Mutating a nanobody against a bacterial Aha1-like protein

The target was a bacterial Activator of Hsp90 ATPase homologue 1/2-like C-terminal domain-containing protein.

Target sequence: MSANIYQEVIIHSSPNSVYETLLNEQQFSEVTGGAPTKIVPEEGGHFSLFGGMIEGRTIELVANERIVQAWRAANWEPGVYSIAKFDIQTKGDETLLVFTHSGFPEEQKPHLEAGWHENYWLPLQKHLSE

Starting nanobody, numbered sequentially along the chain: QVQLVESGGGLVQAGGSLRLSCAASGFLSSLNVMAWYRQAPGKEREWVAAIASIDGSTRYADSVKGRFTISRDNAKNTVYLQMNSLKPEDTAVYYCNVLPMVAPFILRRYWGQGTQVTVSA

A model of the two together, with the target as the first chain:
């Protein structure tokens, strides 16, 4: 059984806002403190995040509900990709984001587990909360 | 541990120019983003511009587009901000920032002490 990460995150904003922020290069750049960001927001589209330190392609989009990415860190061996899945669910007037990540180098699990919180969830929550 | 030292601030008349520098010392991963932020009196710190080490790509806040240019010298681990057509609204303490990838997907931000820029009417 390959290593997996499973996380649940409450975001005090709508599913639409969460979905758009993850796919909009201007907004995602703001989430990351202005880091150069490129996102082609369609299935098969390339993305480059955190100034190119994270890159990949979008596998599947279901509007306001799901984003699936072939996702990698730039310092992984060439051709090594993981699968990141963002399930975006309504919870009252908020969002429950159910996140799964698989196919990454197993030895990196502790760093990736922490990194999703530090580099995605905490900044995203801050960006979308007033 | 990375240390950042800003320089080049000062007093300038509106319409003038200044060039800020920020040198990074200590160990710095070659995968990083360097950025400038600013904080005016009584306001929150705001992002101004950023540049990536990987491909030199840049981004600018809307308020400075066309007037400010960020650049870097990788051999010196130094980032620059060329500020042209300065306005009184650009008056602030300017902070240098670096975000290196210190471990797989671990990004730790470092800040400089700031340099004052004052633009007189």
């Amino acid at each position: 059984m390959s290593a997996n990460i499973y996380q649940e995150v409450i975001i005090h904003s709508s599913p639409n806002s969460v979905y758009e922020t993850l796919l909009n290069e201007q907004q995602f750049s703001e989430v990351t403190g202005g880091a150069p960001t490129k996102i082609v927001p369609e299935e098969g589209g390339h993305f480059s995040l955190f100034g190119g330190m994270i890159e990949g392609r979008t596998i599947e989009l279901v509007a306001n509900e799901r984003i699936v990415q072939a996702w990698r860190a730039a310092n992984w061996e060439p051709g090594v990709y993981s699968i990141a899945k963002f399930d975006i669910q309504t919870k009252g007037d908020e969002t429950l984001l159910v996140f799964t990540h698989s196919g990454f180098p197993e030895e990196q699990k502790p760093h990736l587990e922490a990194g999703w919180h530090e580099n995605y969830w905490l900044p995203l929550q801050k960006h979308l909360s007033e | 541990q990375v240390q950042l030292v800003e320089s080049g601030g000062g007093l300038v008349q509106a319409g003038g120019s200044l060039r800020l520098s920020c040198a990074a010392s200590g160990f710095l991963s070659s995968l990083n983003v360097m950025a400038w932020y600013r904080q005016a009196p009584g306001k929150e710190r705001e992002w101004v511009a950023a540049i990536a080490s990987i491909d030199g790509s840049t981004r600018y806040a809307d308020s400075v587009k066309g007037r400010f240019t960020i650049s870097r010298d990788n051999a010196k681990n130094t980032v620059y901000l060329q500020m042209n057509s300065l306005k009184p609204e650009d008056t602030a303490v300017y902070y240098c920032n670096v975000l290196p990838m210190v471990a797989p997907f671990i990004l730790r931000r470092y800040w400089g002490q700031g340099t004052q820029v004052t633009v007189s009417a």

All structures and mutation effects here were computed predictions, not measurements.

Carrying leucine 107 to aspartate, the binder formed a far weaker predicted interaction than the starting sequence. In CDR3, Leu107 had rested against the target's Phe50, Met53 and Asn119, whereas the mutant could not be placed reliably. A carboxylate is costly to bury, and it probably suited this largely nonpolar patch poorly.

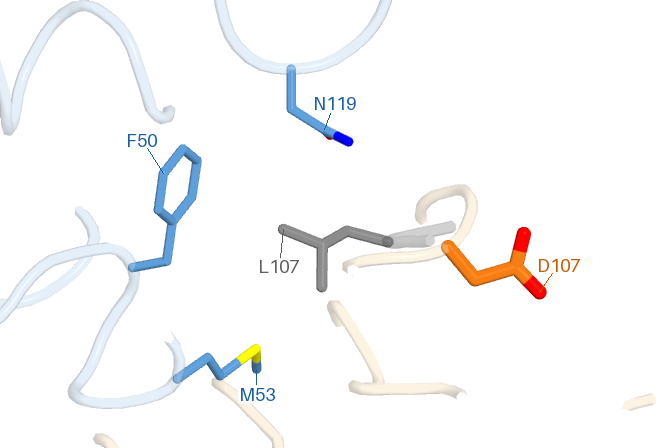
Leucine 107 to aspartate near target Phe50, Met53 and Asn119, with the old side chain gray, the new one orange and target residues blue. Here and below, any dashes link polar atoms that lie close in one sampled model; a bond that most other predictions lack is treated as absent in the text.

The next step, phenylalanine 105 to leucine in CDR3, outperformed the parent sequence in predicted binding. Phe105 had occupied a pocket lined by the target's Ile54, Trp71, Leu112, Gly115, Trp116, Asn119 and Tyr120. Leucine kept most of that packing and the backbone hydrogen bond to Asn119, and also reached target Phe50. Elsewhere, binder Pro104 gained target Ala73 and Trp76, binder Leu31 gained Asn75, and framework Trp47 lost Gly33. The smaller side chain may have let the loop settle differently. This variant became the parent sequence.

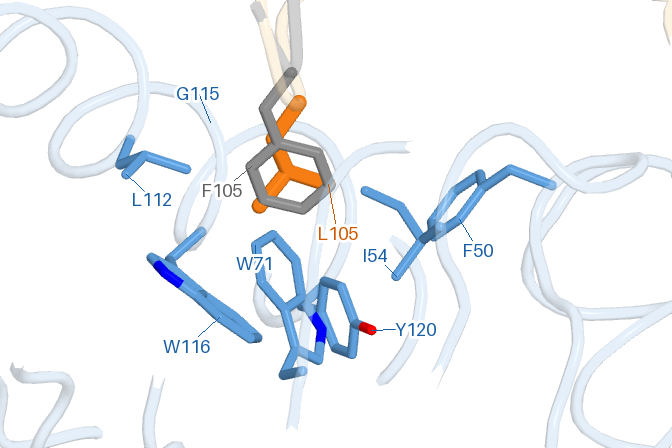
Phenylalanine 105 to leucine among target Phe50, Ile54, Trp71, Leu112, Trp116 and Tyr120.

When it came to alanine 50 to isoleucine in CDR2 with methionine 101 to threonine in CDR3, modelled binding got far worse. Ala50 had only grazed the target's Gly34 and Pro36, while Met101 had lain against its Met53. No dependable complex emerged. Isoleucine may have been too bulky or threonine too short, but the pair did not separate those possibilities.

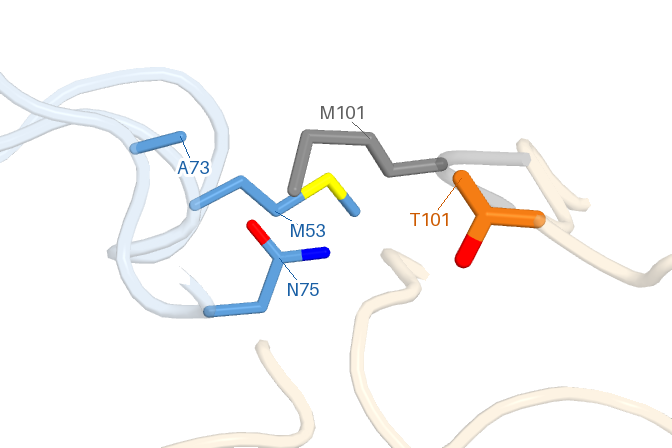
Methionine 101 to threonine, overlaid on the parent's pose, near target Met53, Ala73 and Asn75.

As a result of serine 57 to threonine in CDR2 and alanine 103 to phenylalanine in CDR3, predicted affinity decreased sharply. Thr57 pressed against target Pro36, which serine had scarcely reached, and Phe103 met target His111 as alanine had. Binder Leu31 even picked up target Met53, so the contacts did not explain the loss.

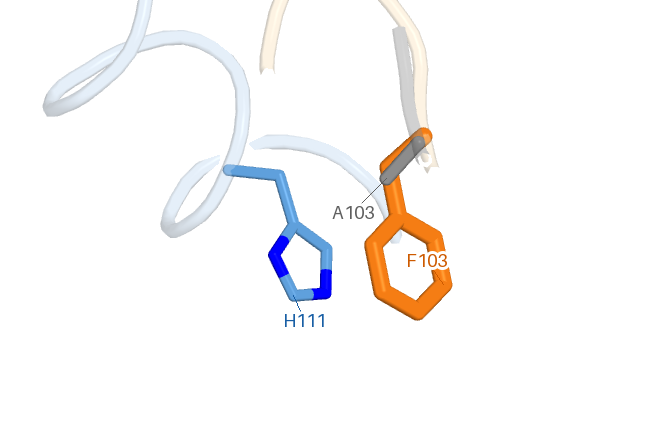
Alanine 103 to phenylalanine beside target His111.

The leucine 31 to phenylalanine variant was predicted to lose a great deal of affinity. This CDR1 leucine had contacted target Asn75, and with phenylalanine the binder had no convincing placement. Both residues are hydrophobic, so the size or rigidity of the ring was the likelier problem.

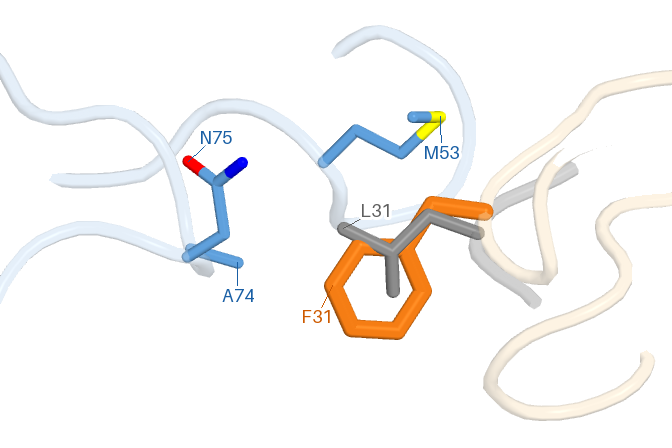
Leucine 31 to phenylalanine near target Met53, Ala74 and Asn75.

With asparagine 32 to methionine in CDR1 and serine 57 to glycine in CDR2, the computed interaction was much weaker than the parent's. Asn32 had made only glancing contact with target Met53, as had Ser57 with target Pro36, yet the mutant's binding mode was uncertain. Such light contacts explained little, and a change in loop shape or flexibility was one possible cause.

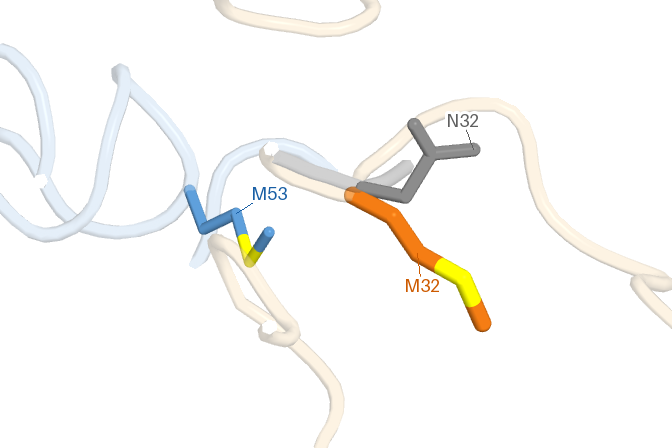
Asparagine 32 to methionine, overlaid on the parent's pose, beside target Met53.

A binder carrying alanine 103 to threonine and proline 104 to tyrosine fell far short of the parent sequence in predicted binding. Ala103 had touched target His111, and Pro104 had nestled against target Ala73, Trp76 and Gln108. The new contacts could not be trusted. Proline restrains the backbone, so its loss might have loosened CDR3, although added bulk at either position could also have mattered.

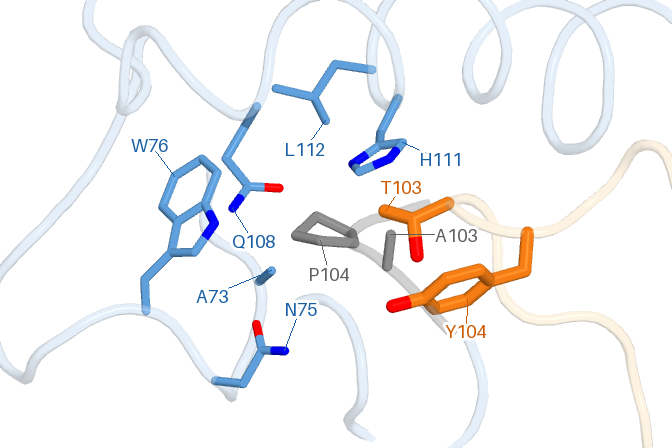
Alanine 103 to threonine and proline 104 to tyrosine, overlaid on the parent's pose, near target Ala73, Trp76, Gln108 and His111.

As for arginine 59 to alanine in CDR2 with leucine 105 to threonine, predicted binding got much worse. Ala59 lost arginine's hydrogen bond to target Ser29 and merely brushed the surface. Thr105 packed only against target Trp76 and Leu112, giving up most of the pocket and the backbone bond to Asn119, while neighbouring Pro104 lost target Ala73 and Trp76. A small polar residue seemed a poor match for that hydrophobic pocket, but either mutation could have contributed.

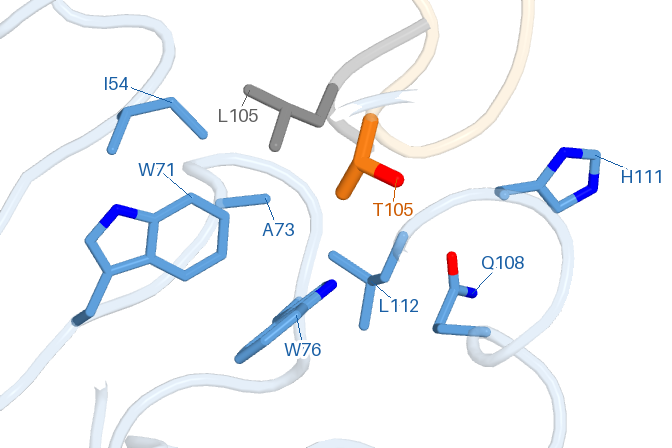
Leucine 105 to threonine with target Ile54, Trp71, Trp76 and Leu112.

Following alanine 50 to isoleucine and isoleucine 54 to glutamine, both in CDR2, computed affinity dropped steeply. The binder's Ile54 had covered target Gly52, and Ala50 had skimmed target Gly34 and Pro36. No reliable arrangement was found. Both variants containing Ile50 had now fared badly, which suggested limited room there, although each carried another mutation.

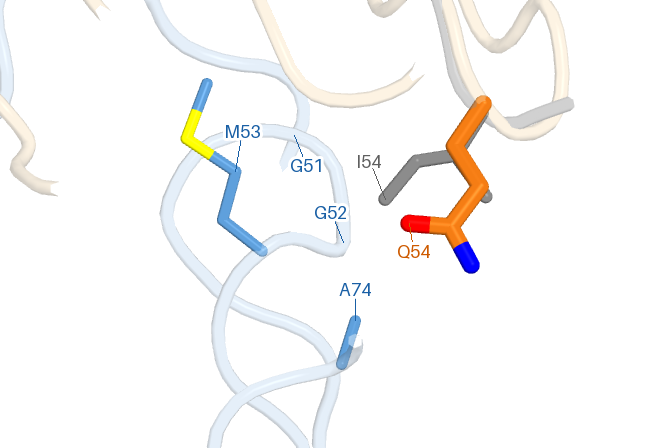
Binder isoleucine 54 to glutamine, overlaid on the parent's pose, near target Gly51, Gly52, Met53 and Ala74.

The variant with methionine 101 to arginine and leucine 105 to phenylalanine was expected to lose much of the parent's affinity. Met101 had leaned on target Met53 and Leu105 had filled the pocket, but this mutant could not be positioned with confidence. Because Phe105 restored the original residue, Arg101 was the only difference from the starting nanobody, which had a defined interface. That pointed to arginine, perhaps because it brought charge to a nonpolar contact.

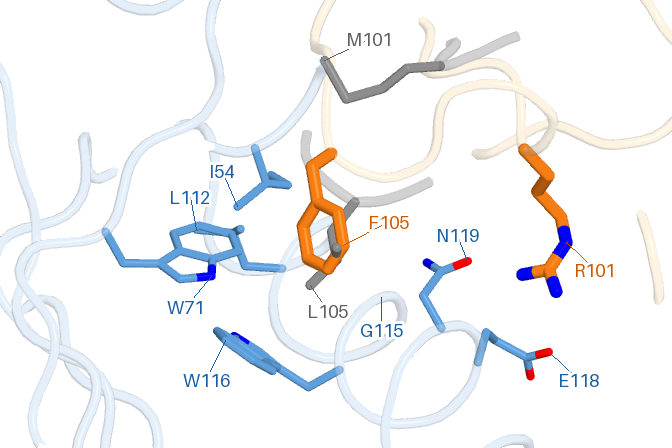
Leucine 105 to phenylalanine and methionine 101 to arginine, with target Ile54, Trp71, Trp116, Glu118 and Asn119.

Carrying leucine 107 to tyrosine, the binder made a far weaker modelled interaction than the parent sequence, still the Leu105 variant. Leu107 had sat against target Phe50 and Asn119, and tyrosine gave no credible complex. This step alone could not distinguish trouble with the ring from trouble with its hydroxyl.

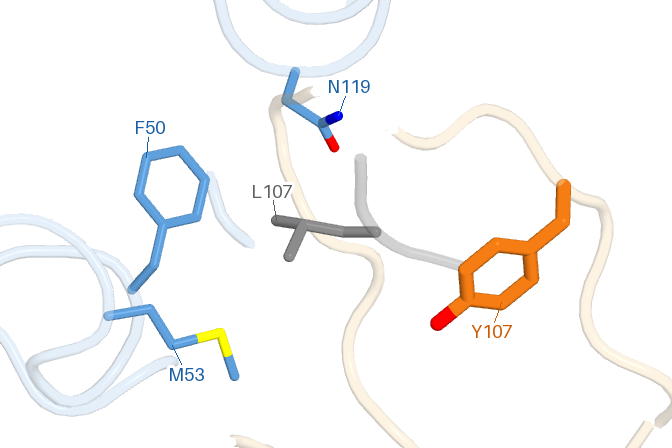
Leucine 107 to tyrosine, overlaid on the parent's pose, near target Phe50, Met53 and Asn119.

The binder with leucine 105 to phenylalanine and leucine 107 to phenylalanine outperformed the parent sequence in predicted binding. Phe105 resumed its original pocket contacts, and Phe107 reached target Met53 as well as Phe50 and Asn119. The binder's Leu31 moved from target Asn75 to Met53, its Ile54 gained Met53, its Met101 gained Asn75, and its Pro104 lost Ala73. Both mutations were carried forward.

This new parent differed from the start only by Phe107, which isolated the gain over that sequence. A nonpolar ring probably covered the patch better than leucine. Tyrosine may therefore have suffered from its hydroxyl, though it had been tested alongside Leu105.

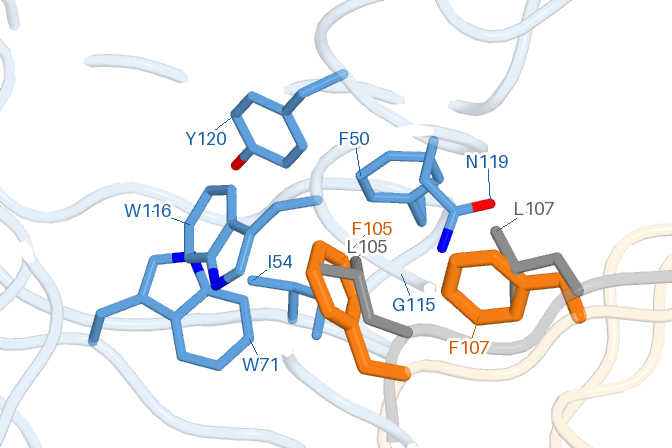
Leucines 105 and 107 to phenylalanine among target Phe50, Ile54, Trp71, Trp116, Asn119 and Tyr120.

When it came to arginine 59 to glutamate with phenylalanine 105 to tryptophan, modelled binding got worse. Trp105 kept the pocket contacts and added target Phe50, and binder Leu31 regained Asn75. Glu59 still touched target Pro36 but lost arginine's hydrogen bonds to Ser29 and the Thr37 backbone. Those bonds were the more visible cost, although strain from the larger ring could not be excluded.

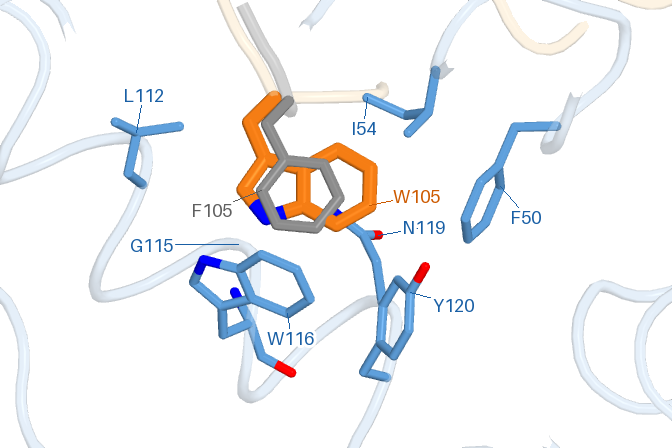
Phenylalanine 105 to tryptophan among target Phe50, Ile54, Leu112, Trp116 and Tyr120.

As a result of serine 57 to glutamate in CDR2 and isoleucine 106 to arginine in CDR3, predicted affinity increased. Where serine had hardly met target Pro36, Glu57 formed a salt bridge with target Lys38. Arg106 retained isoleucine's contact with target His111, added Ala114 and paired with Glu118. Nearby, binder Pro104 traded target Asn75 and Trp76 for His111, and Asn75 exchanged binder Met101 for Leu31. Complementary charges plausibly drove the gain, but neither mutation was tested alone. Both joined the parent sequence.

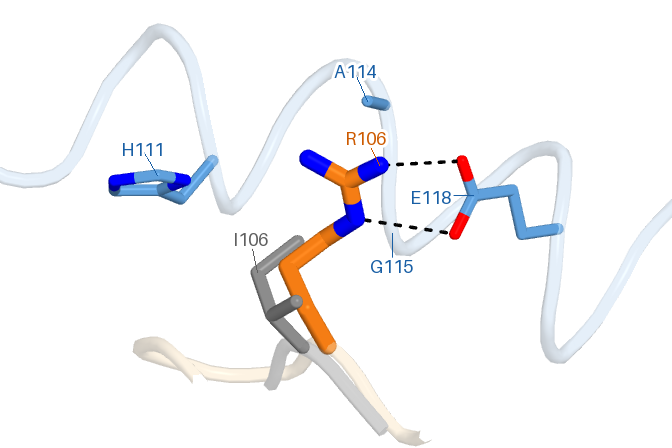
Isoleucine 106 to arginine near target His111, Ala114, Gly115 and Glu118.

The methionine 101 to leucine variant was predicted to lose affinity by a wide margin. Leu101 contacted target Phe50 in place of Met53, and the binder shifted. Its Val33 slid from target Pro36 to Gly34 and Ala35, its Trp47 met Glu30, its Leu31 left Asn75, and its Tyr37 lost a hydrogen bond to the Gly33 backbone. Hydrophobicity alone was apparently insufficient, and methionine's flexible, unbranched shape may have mattered.

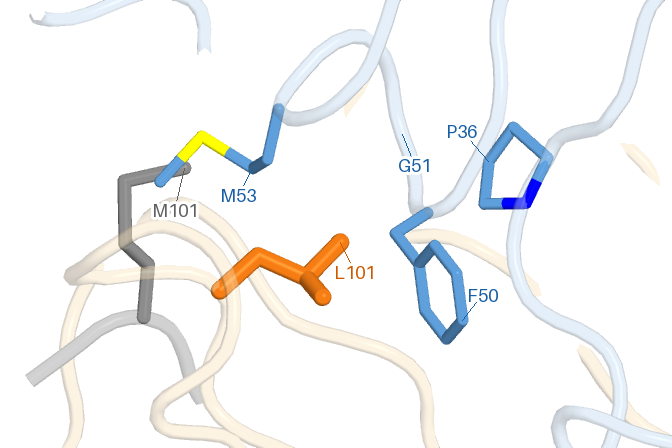
Methionine 101 to leucine, with the parent overlaid on the new pose, near target Pro36, Phe50, Gly51 and Met53.

The best design overall carried serine 57 to glutamate, isoleucine 106 to arginine and leucine 107 to phenylalanine. It had a confidently modelled interface and far better predicted binding than the start.

Its sequence: QVQLVESGGGLVQAGGSLRLSCAASGFLSSLNVMAWYRQAPGKEREWVAAIASIDGETRYADSVKGRFTISRDNAKNTVYLQMNSLKPEDTAVYYCNVLPMVAPFRFRRYWGQGTQVTVSA

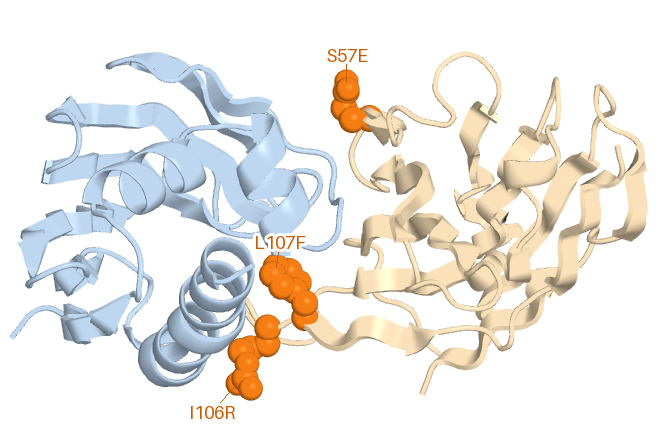
The whole final complex, with the target pale blue, the binder pale orange and side chains that differ from the start as orange spheres.

Against this target, the predictions favored a hydrophobic CDR3 core. That meant phenylalanine or leucine at binder position 105, filling the pocket around target Trp71 and Trp116 with a backbone bond to Asn119, plus phenylalanine at 107 over target Phe50 and Met53, and methionine at 101 against Met53. Around that core, they favored binder Arg59 hydrogen bonding to target Gln26 and Ser29, and the combination of Glu57 and Arg106 facing target Lys38 and Glu118.

They disfavored aspartate or tyrosine at binder position 107, leucine or arginine at 101, and phenylalanine at 31. On the less certain evidence of paired mutations, they also favored keeping the binder's Ala50 and Ala103 small, retaining its Ile54 and Pro104, and avoiding a small polar side chain at 105.